# Substitutions in a minibinder for a LysR family regulator

The target is a LysR family transcriptional regulator from Alphaproteobacteria, possibly just one domain of it.

Target sequence: MLQHRQLEAFNAVMISGSTVRAAELMGVTQPAVSRLIAELEAAVRFGLFDRVRGRLVPTPEGKLFHREVEASFVGLDRLQNAAASIRDYGTGSIRIASLAAAGTVIVP

Starting minibinder, 71 residues: LTAEMIRQHWAAKIRYATSEYNARLLAAGGSPESPAIEREKRRALRDLQRAEERAMRRFERRERRRGRGSA

In silico complex, binder last:
């Protein structure tokens, strides 16, 4: 069960490289950031960061997941543009992005 | 903490909010609720932009104090 605050904390750590700096970015405490990351890791069932001598380092899974977070924003924007094309252009040339249409597939 | 990190953080927050409102607009499908959702989106994005400005001003003040303390 993914939550916006968990993804915000994840992105802030990816941007800044530390939970302390992420806490400053978000205007919360460092323990709050650590809790949100732990909750996110529990929800996805893989680690997003390793602790290497006190430093947070993204795991390979964390890097892939961050790319997916970024892609979902692009995917939603593309779906909105595709819907506008359907309205104005017709149905014959739209590719259906199955992941972005999770739970819904529109077949012409 | 850098100005670029602050800008990247707030850009992501704005993208998240935009995507969430766009999903709600898509689900509403032009129903009578759509104009209200659009107004809510504009207000929310304006509020985020103002919050980013406040965060950047706080950072700039902190850097001036830090620079004076260092000099």
């Amino acid at each position: 069960m993914l939550q916006h605050r968990q993804l915000e904390a994840f992105n802030a750590v990816m941007i800044s490289g530390s939970t302390v700096r992420a806490a400053e970015l978000m205007g919360v405490t460092q323990p709050a950031v650590s809790r949100l990351i732990a909750e996110l890791e529990a929800a996805v069932r893989f680690g997003l960061f390793d602790r290497v001598r006190g430093r947070l380092v993204p795991t390979p899974e964390g890097k892939l997941f961050h790319r997916e977070v970024e892609a979902s924003f692009v995917g939603l924007d593309r779906l909105q543009n595709a819907a506008a094309s359907i309205r104005d252009y017709g149905t014959g040339s739209i590719r259906i992005a199955s992941l972005a249409a999770a739970g819904t597939v529109i077949v012409p | 903490l850098t100005a670029e990190m602050i800008r990247q953080h707030w850009a992501a927050k704005i993208r998240y909010a935009t995507s969430e409102y766009n999903a709600r607009l898509l689900a509403a499908g032009g129903s009578p609720e759509s104009p209200a959702i659009e107004r809510e989106k504009r207000r929310a994005l304006r509020d985020l932009q103002r919050a980013e400005e406040r965060a950047m001003r706080r950072f700039e003040r902190r850097e001036r104090r830090r620079g004076r303390g260092s000099a």

The site is a helical surface drawn from two stretches of the target, His4 to Met26 and Val69 to Ala83. It mixes greasy side chains, such as Ile15, Leu25, Met26 and Phe73, with charged ones, such as Glu8 and Glu70. The binder meets it mainly with its first helix.

All structures and binding effects here come from prediction, not from laboratory measurement. Each mutant is compared with the parent, meaning the best design so far.

## K13L

Given K13L, predicted binding to the target drops sharply. In the parent, binder Lys13 on the first helix lies against target Glu8 and forms a salt bridge with it. The mutant cannot be placed on the target with confidence. Leucine has no charge to offer a carboxylate, so losing the ion pair is a likely cause.

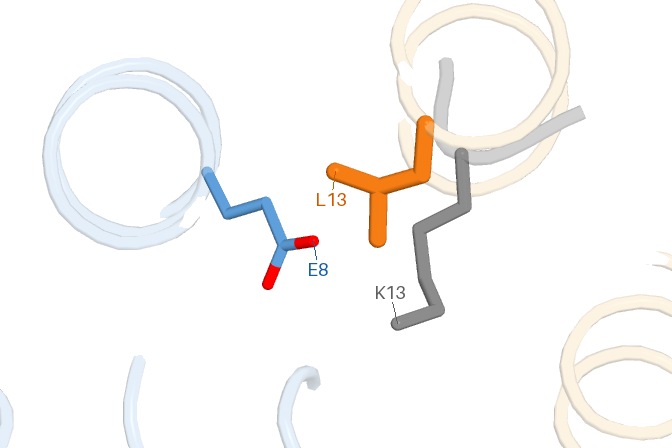
K13L beside target Glu8, with the old side chain in gray, the new one in orange and target residues in blue. The close-ups each come from a single predicted structure, whose polar contacts are dashed; a bond that most other predictions lack is treated as absent in the text.

## H9T

The H9T mutant shows a large loss of predicted affinity. Binder His9, one helical turn before Lys13, rests against target Glu8, Leu25 and Met26 and hydrogen-bonds to the backbone of that leucine. With threonine, no reliable complex emerges. Its short, branched side chain probably cannot fill the space the ring occupied.

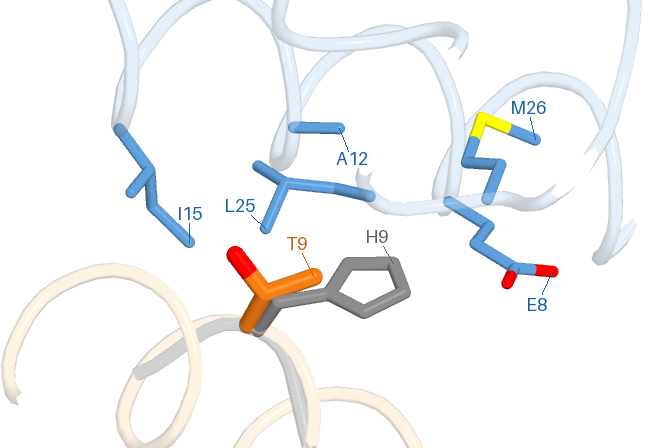
H9T laid onto the parent's pose, with target Glu8, Ala12, Ile15, Leu25 and Met26.

## H9L

H9L is predicted to be strongly affinity-reducing. Leucine might seem a natural partner for target Leu25 and Met26, yet the binding mode again becomes uncertain. Hydrophobicity alone is evidently insufficient. The missing feature could be histidine's flat shape or its hydrogen bond.

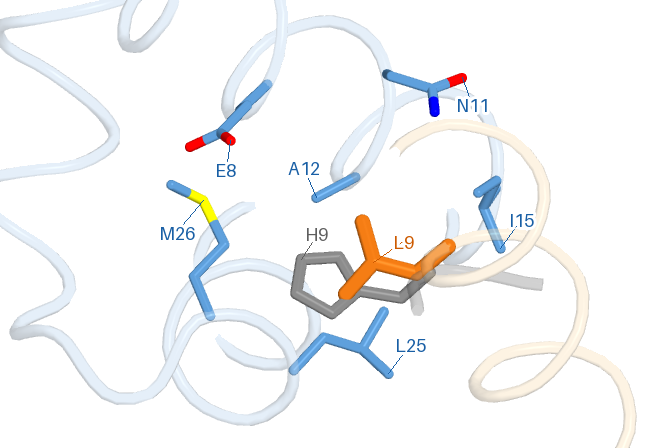
L-shaped leucine replacing histidine in H9L, near target Glu8, Asn11, Ala12, Ile15, Leu25 and Met26.

## L1M

In silico, the affinity of L1M falls far below the parent's. Binder Leu1, in the loop before the first helix, leans on target Arg21, Glu24 and Leu25. The methionine mutant has no dependable pose. A more flexible chain may sit less firmly here, but the contacts do not explain so large an effect from so conservative a substitution.

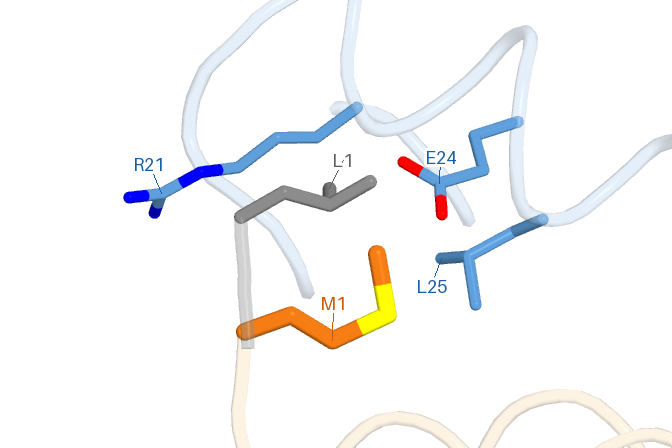
L1M beside target Arg21, Glu24 and Leu25.

## H9F

With H9F, the binder is expected to grip the target better. Phe9 keeps histidine's contacts with target Glu8, Leu25 and Met26, adds target Ala12, and gives up the backbone hydrogen bond.

That bond is therefore dispensable. Histidine and phenylalanine share a flat ring that threonine and leucine lack, and the larger, greasier ring plausibly suits this mostly nonpolar patch better. H9F becomes the parent.

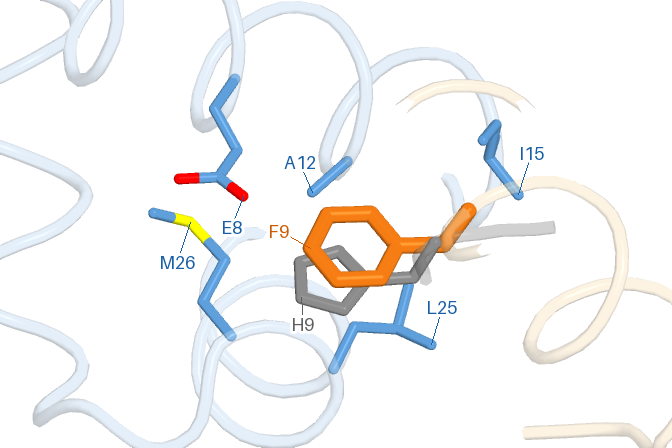
H9F among target Glu8, Ala12, Ile15, Leu25 and Met26.

## K13H

With K13H in place, predicted binding falls steeply. The parent's salt bridge from Lys13 to target Glu8 gives way to a complex too uncertain to interpret. Histidine is polar, but it is shorter than lysine and mostly uncharged at neutral pH, so it is probably a poor stand-in.

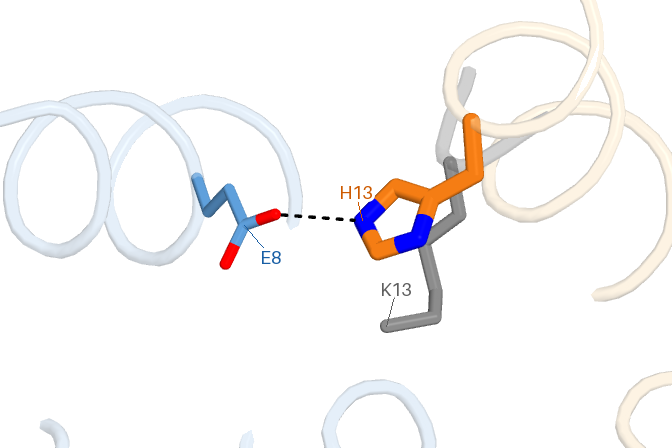
K13H next to target Glu8.

## Y16Q/A23R/F59L

Given Y16Q/A23R/F59L, modelled binding rises. Binder Tyr16 lay against target His4 and Phe73, whereas Gln16 hydrogen-bonds to His4. Further along the first helix, Ala23 had no steady contact, and Arg23 reaches out to hydrogen-bond with the backbone of target Val74. Position 59, on the second helix, makes no lasting contact with either side chain.

The new hydrogen bonds may contribute, but the gain cannot be assigned to any one substitution. All three pass into the new parent.

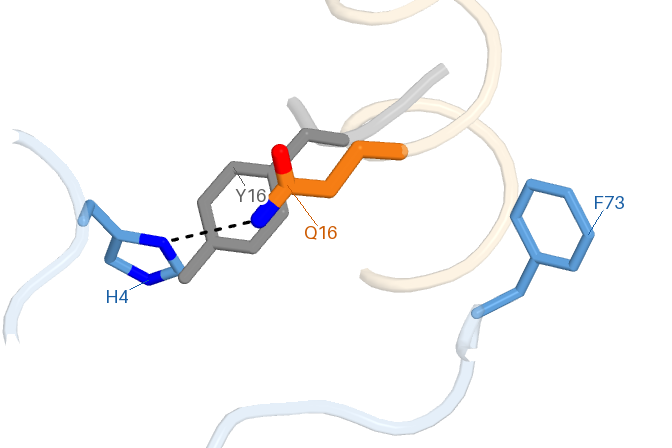
The Y16Q substitution with target His4 and Phe73.

## F9I

For F9I, the prediction is a large affinity loss. In this parent, binder Phe9 nestles among target Glu8, Ala12, Ile15, Leu25 and Met26. Isoleucine leaves the binder without a trustworthy placement. Like leucine, it is greasy but not flat, which strengthens the inference that this patch selects a ring.

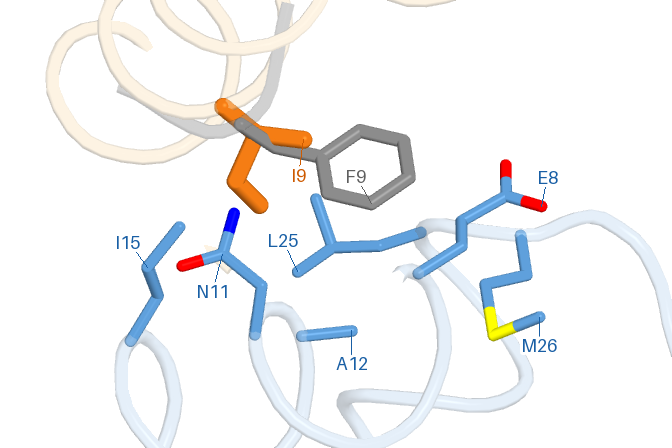
F9I superimposed on the parent's pose, with target Glu8, Asn11, Ala12, Ile15, Leu25 and Met26.

## M5F/K13H

M5F/K13H is computed to be strongly affinity-reducing. In the parent, Met5 on the first helix covers target Ile15 and Ser16, while Lys13 pairs with target Glu8. The double mutant has no well-defined binding mode. K13H was already very damaging alone in an earlier parent, so this result says little about phenylalanine at position 5.

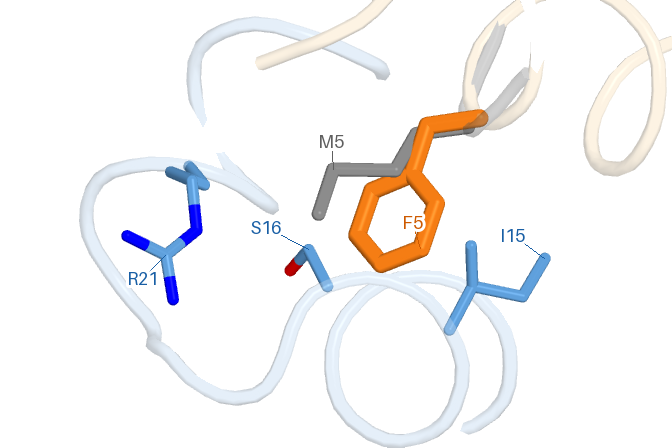
M5F laid onto the parent's pose, near target Ile15, Ser16 and Arg21.

## L1M/M5I/R23A

In silico, affinity declines greatly with L1M/M5I/R23A. The substitutions alter binder Leu1 beside target Glu24 and Leu25, alter Met5 beside target Ile15 and Ser16, and remove the arginine that bonded to the target's Val74 backbone. Where the mutant sits is unclear. L1M could be sufficient, judging by its earlier result, and the other effects cannot be separated.

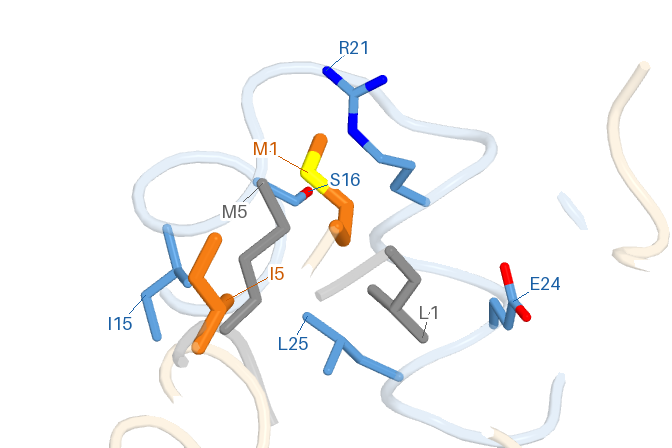
L1M and M5I overlaid on the parent's pose, with target Ile15, Ser16, Arg21, Glu24 and Leu25.

## A12W/S31G

With A12W/S31G, the binder is predicted to hold the target more tightly. Binder Ala12, on the first helix, only grazed target Asn11. Trp12 spreads across target Leu7, Glu8, Asn11 and Phe73 and hydrogen-bonds to Glu70. Position 31 lies in a loop and has no steady target contact before or after.

The neighbours adjust too. Binder Arg15 gains a salt bridge to target Glu70, Gln16 trades its hydrogen bond with target His4 for simple packing, and binder Glu20 also comes against His4.

Tryptophan offers a broad nonpolar face and a ring NH, a good match for this mixed surface. It is the likelier source of the gain, although it is not tested apart from S31G. Both substitutions are carried forward.

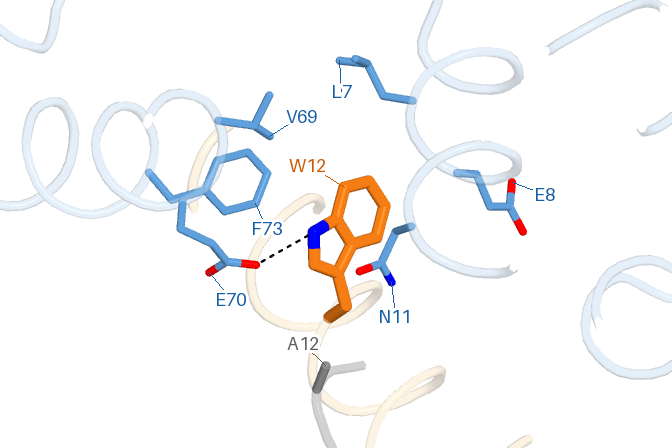
A12W with target Leu7, Glu8, Asn11, Val69, Glu70 and Phe73.

## Q16Y

With Q16Y in place, computed binding rises. This restores the starting tyrosine, which meets target His4 and Phe73 just as Gln16 does in the parent. Binder Glu20 loses its contact with His4.

The unchanged partners do not explain the gain, though an aromatic ring may fit better between those two target rings. Y16Q may have been a passenger in the earlier triple mutant, or the preference may have shifted once Trp12 arrived. Tyr16 stays in the new parent.

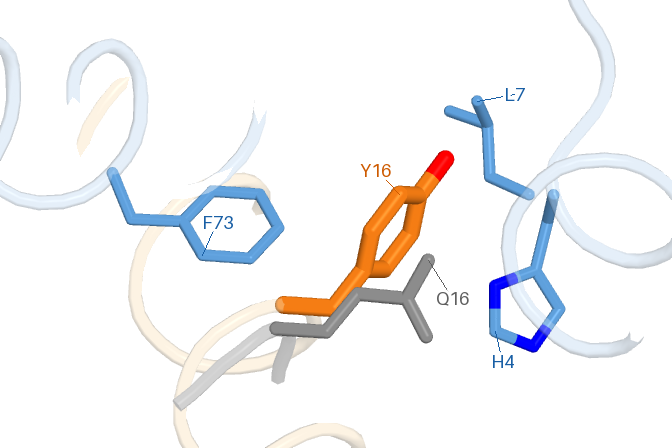
Q16Y beside target His4, Leu7 and Phe73.

## F9K

Given F9K, expected binding drops heavily. Binder Phe9 contacts target Glu8, Ala12, Leu25 and Met26, but the lysine mutant finds no convincing pose. Although Glu8 offers an opposite charge, the rest of the patch is nonpolar. Lysine probably both forfeits the ring's fit and brings a charge where it is costly to bury.

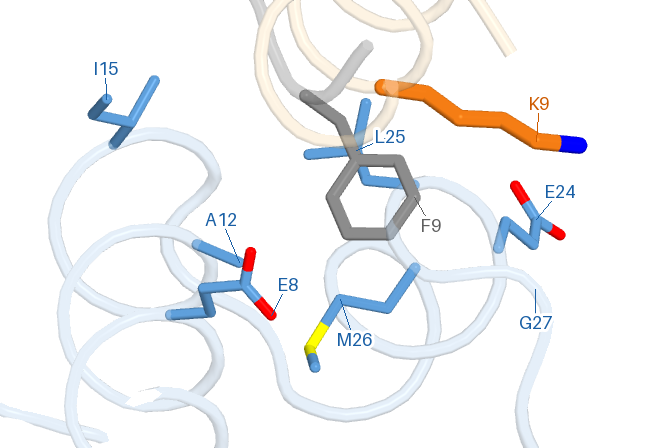
F9K laid onto the parent's pose, with target Glu8, Ala12, Ile15, Glu24, Leu25, Met26 and Gly27.

## K13V

The K13V mutant gives a large predicted affinity loss. Where Lys13 formed a salt bridge, the short, neutral valine only brushes target Glu8. Binder Trp12 picks up target Val69, but Leu1 and Met5 both lose target Arg21, and Arg15 loses its salt bridge to target Glu70. These distant changes suggest that Lys13 helps set the position of the whole helix.

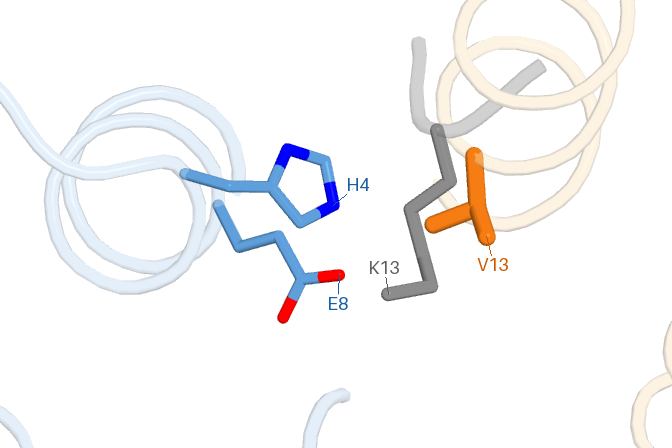
K13V near target His4 and Glu8.

## W12H/T18H/S19M

W12H/T18H/S19M is modelled as strongly affinity-reducing. Binder His12 keeps only target Asn11, giving up tryptophan's contacts with Leu7, Glu8 and Phe73. Further along the helix, Thr18 lightly touched target Asp77, and His18 has no steady partner. Met19 retains serine's contact with target Phe73 and adds Leu76. Elsewhere, binder Met5 loses target Arg21, and binder Leu26 loses target Leu79.

The smaller ring at position 12 is a plausible cause, but this mutant does not isolate it.

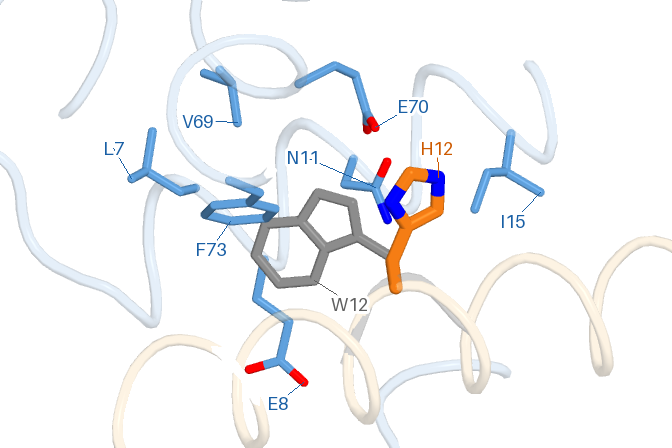
W12H with target Leu7, Glu8, Asn11, Ile15, Val69, Glu70 and Phe73.

## K13M

In silico, K13M binds less well than the parent, though the decline is milder than for the earlier substitutions at this position. Met13 still lies against target Glu8 but cannot form the salt bridge. Methionine resembles lysine without the charge, so a long, unbranched chain appears to supply part of what is needed, and the positive tip the rest.

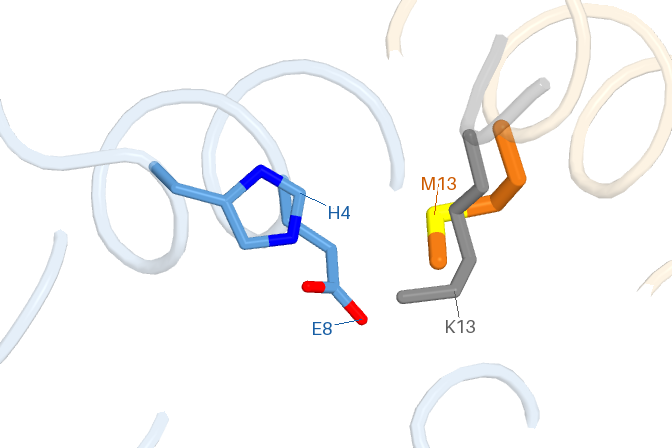
K13M near target His4 and Glu8.

## I6M/K13Y

With I6M/K13Y, the binder's predicted grip is much worse. On the first helix, Met6 rests against target Leu25, which Ile6 scarcely reached. Tyr13 contacts target Glu8 without the salt bridge.

Other contacts reshuffle. Binder Phe9 exchanges target Glu8 for Ile15, Trp12 exchanges target Leu7 for Val69, Tyr16 gains a hydrogen bond to target His4, and Met5 loses target Arg21. New contacts do not guarantee a better design. The loss fits the other replacements of Lys13, although I6M may share responsibility.

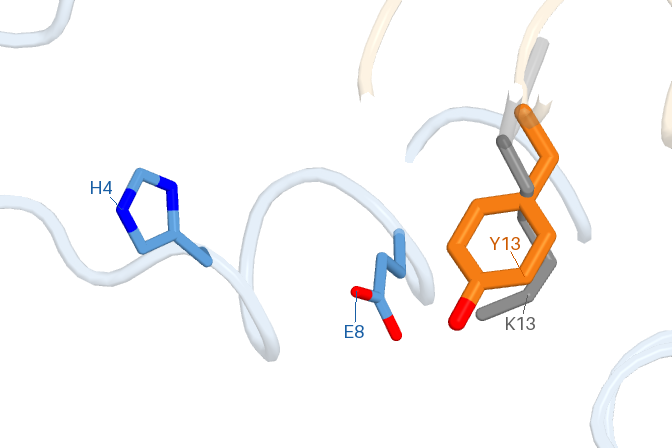
K13Y near target His4 and Glu8.

## Q8F/R15Y/L25F

With Q8F/R15Y/L25F in place, predicted binding falls a long way. In the parent, binder Gln8 touches target Ile15, Arg15 pairs with target Glu70 while lying against Phe73, and binder Leu25 meets target Gln80. With aromatic rings at all three first-helix positions, the complex cannot be modelled reliably. Either the loss of Arg15's charge or crowding by the rings could be responsible.

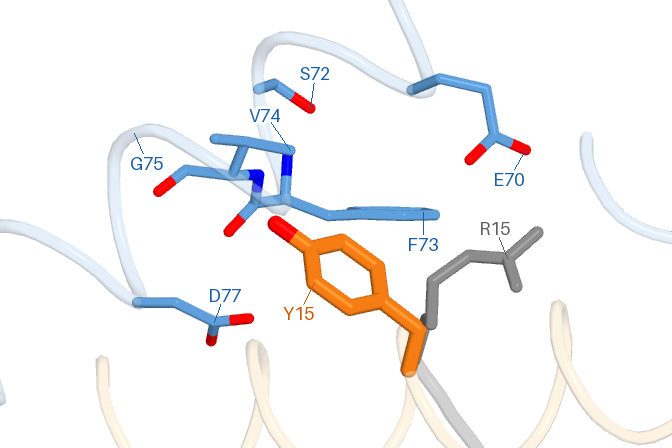
R15Y placed on the parent's pose, with target Glu70, Ser72, Phe73, Val74, Gly75 and Asp77.

## The resulting design

The best design overall is the parent produced by Q16Y. It differs from the start by H9F/A12W/A23R/S31G/F59L, has a confidently modelled interface, and is predicted to bind far better than the starting design.

Final sequence: LTAEMIRQFWAWKIRYATSEYNRRLLAAGGGPESPAIEREKRRALRDLQRAEERAMRRLERRERRRGRGSA

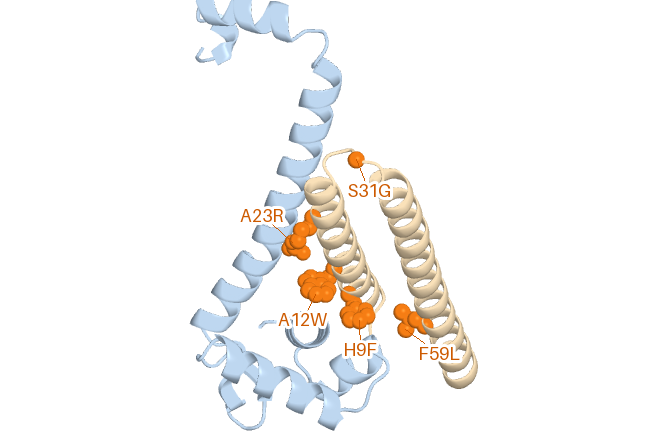
The whole final complex, with the target in pale blue, the binder in pale orange and side chains that differ from the start as orange spheres.

## What this target wants from a binder

The predictions favor a helix with a flat ring at position 9, preferably phenylalanine, against target Glu8, Ala12, Leu25 and Met26. They also favor a long, positive side chain at position 13, where lysine pairs with target Glu8. Tyrosine is preferred to glutamine at position 16, beside target His4 and Phe73, at least when Trp12 is present. Tryptophan at position 12, covering target Leu7, Glu8, Asn11 and Phe73, and arginine at position 15, pairing with target Glu70, also look valuable, though neither is tested alone.

At one end of the interface, binder Leu1, Met5 and Gln8 cover the target surface around Ile15, Arg21 and Leu25. At the other, binder Ser19, Asn22, Leu25 and Leu26 meet the stretch from target Phe73 to Gln80, with Asn22 hydrogen-bonding to Asp77. Of these positions, only Leu1 is tested individually. Arg23, Gly31 and Leu59 make no steady target contact in the final model, and their value is unresolved.

The predictions argue against threonine, leucine, isoleucine or lysine at position 9, against methionine at position 1, and, most consistently, against removing the charge at position 13.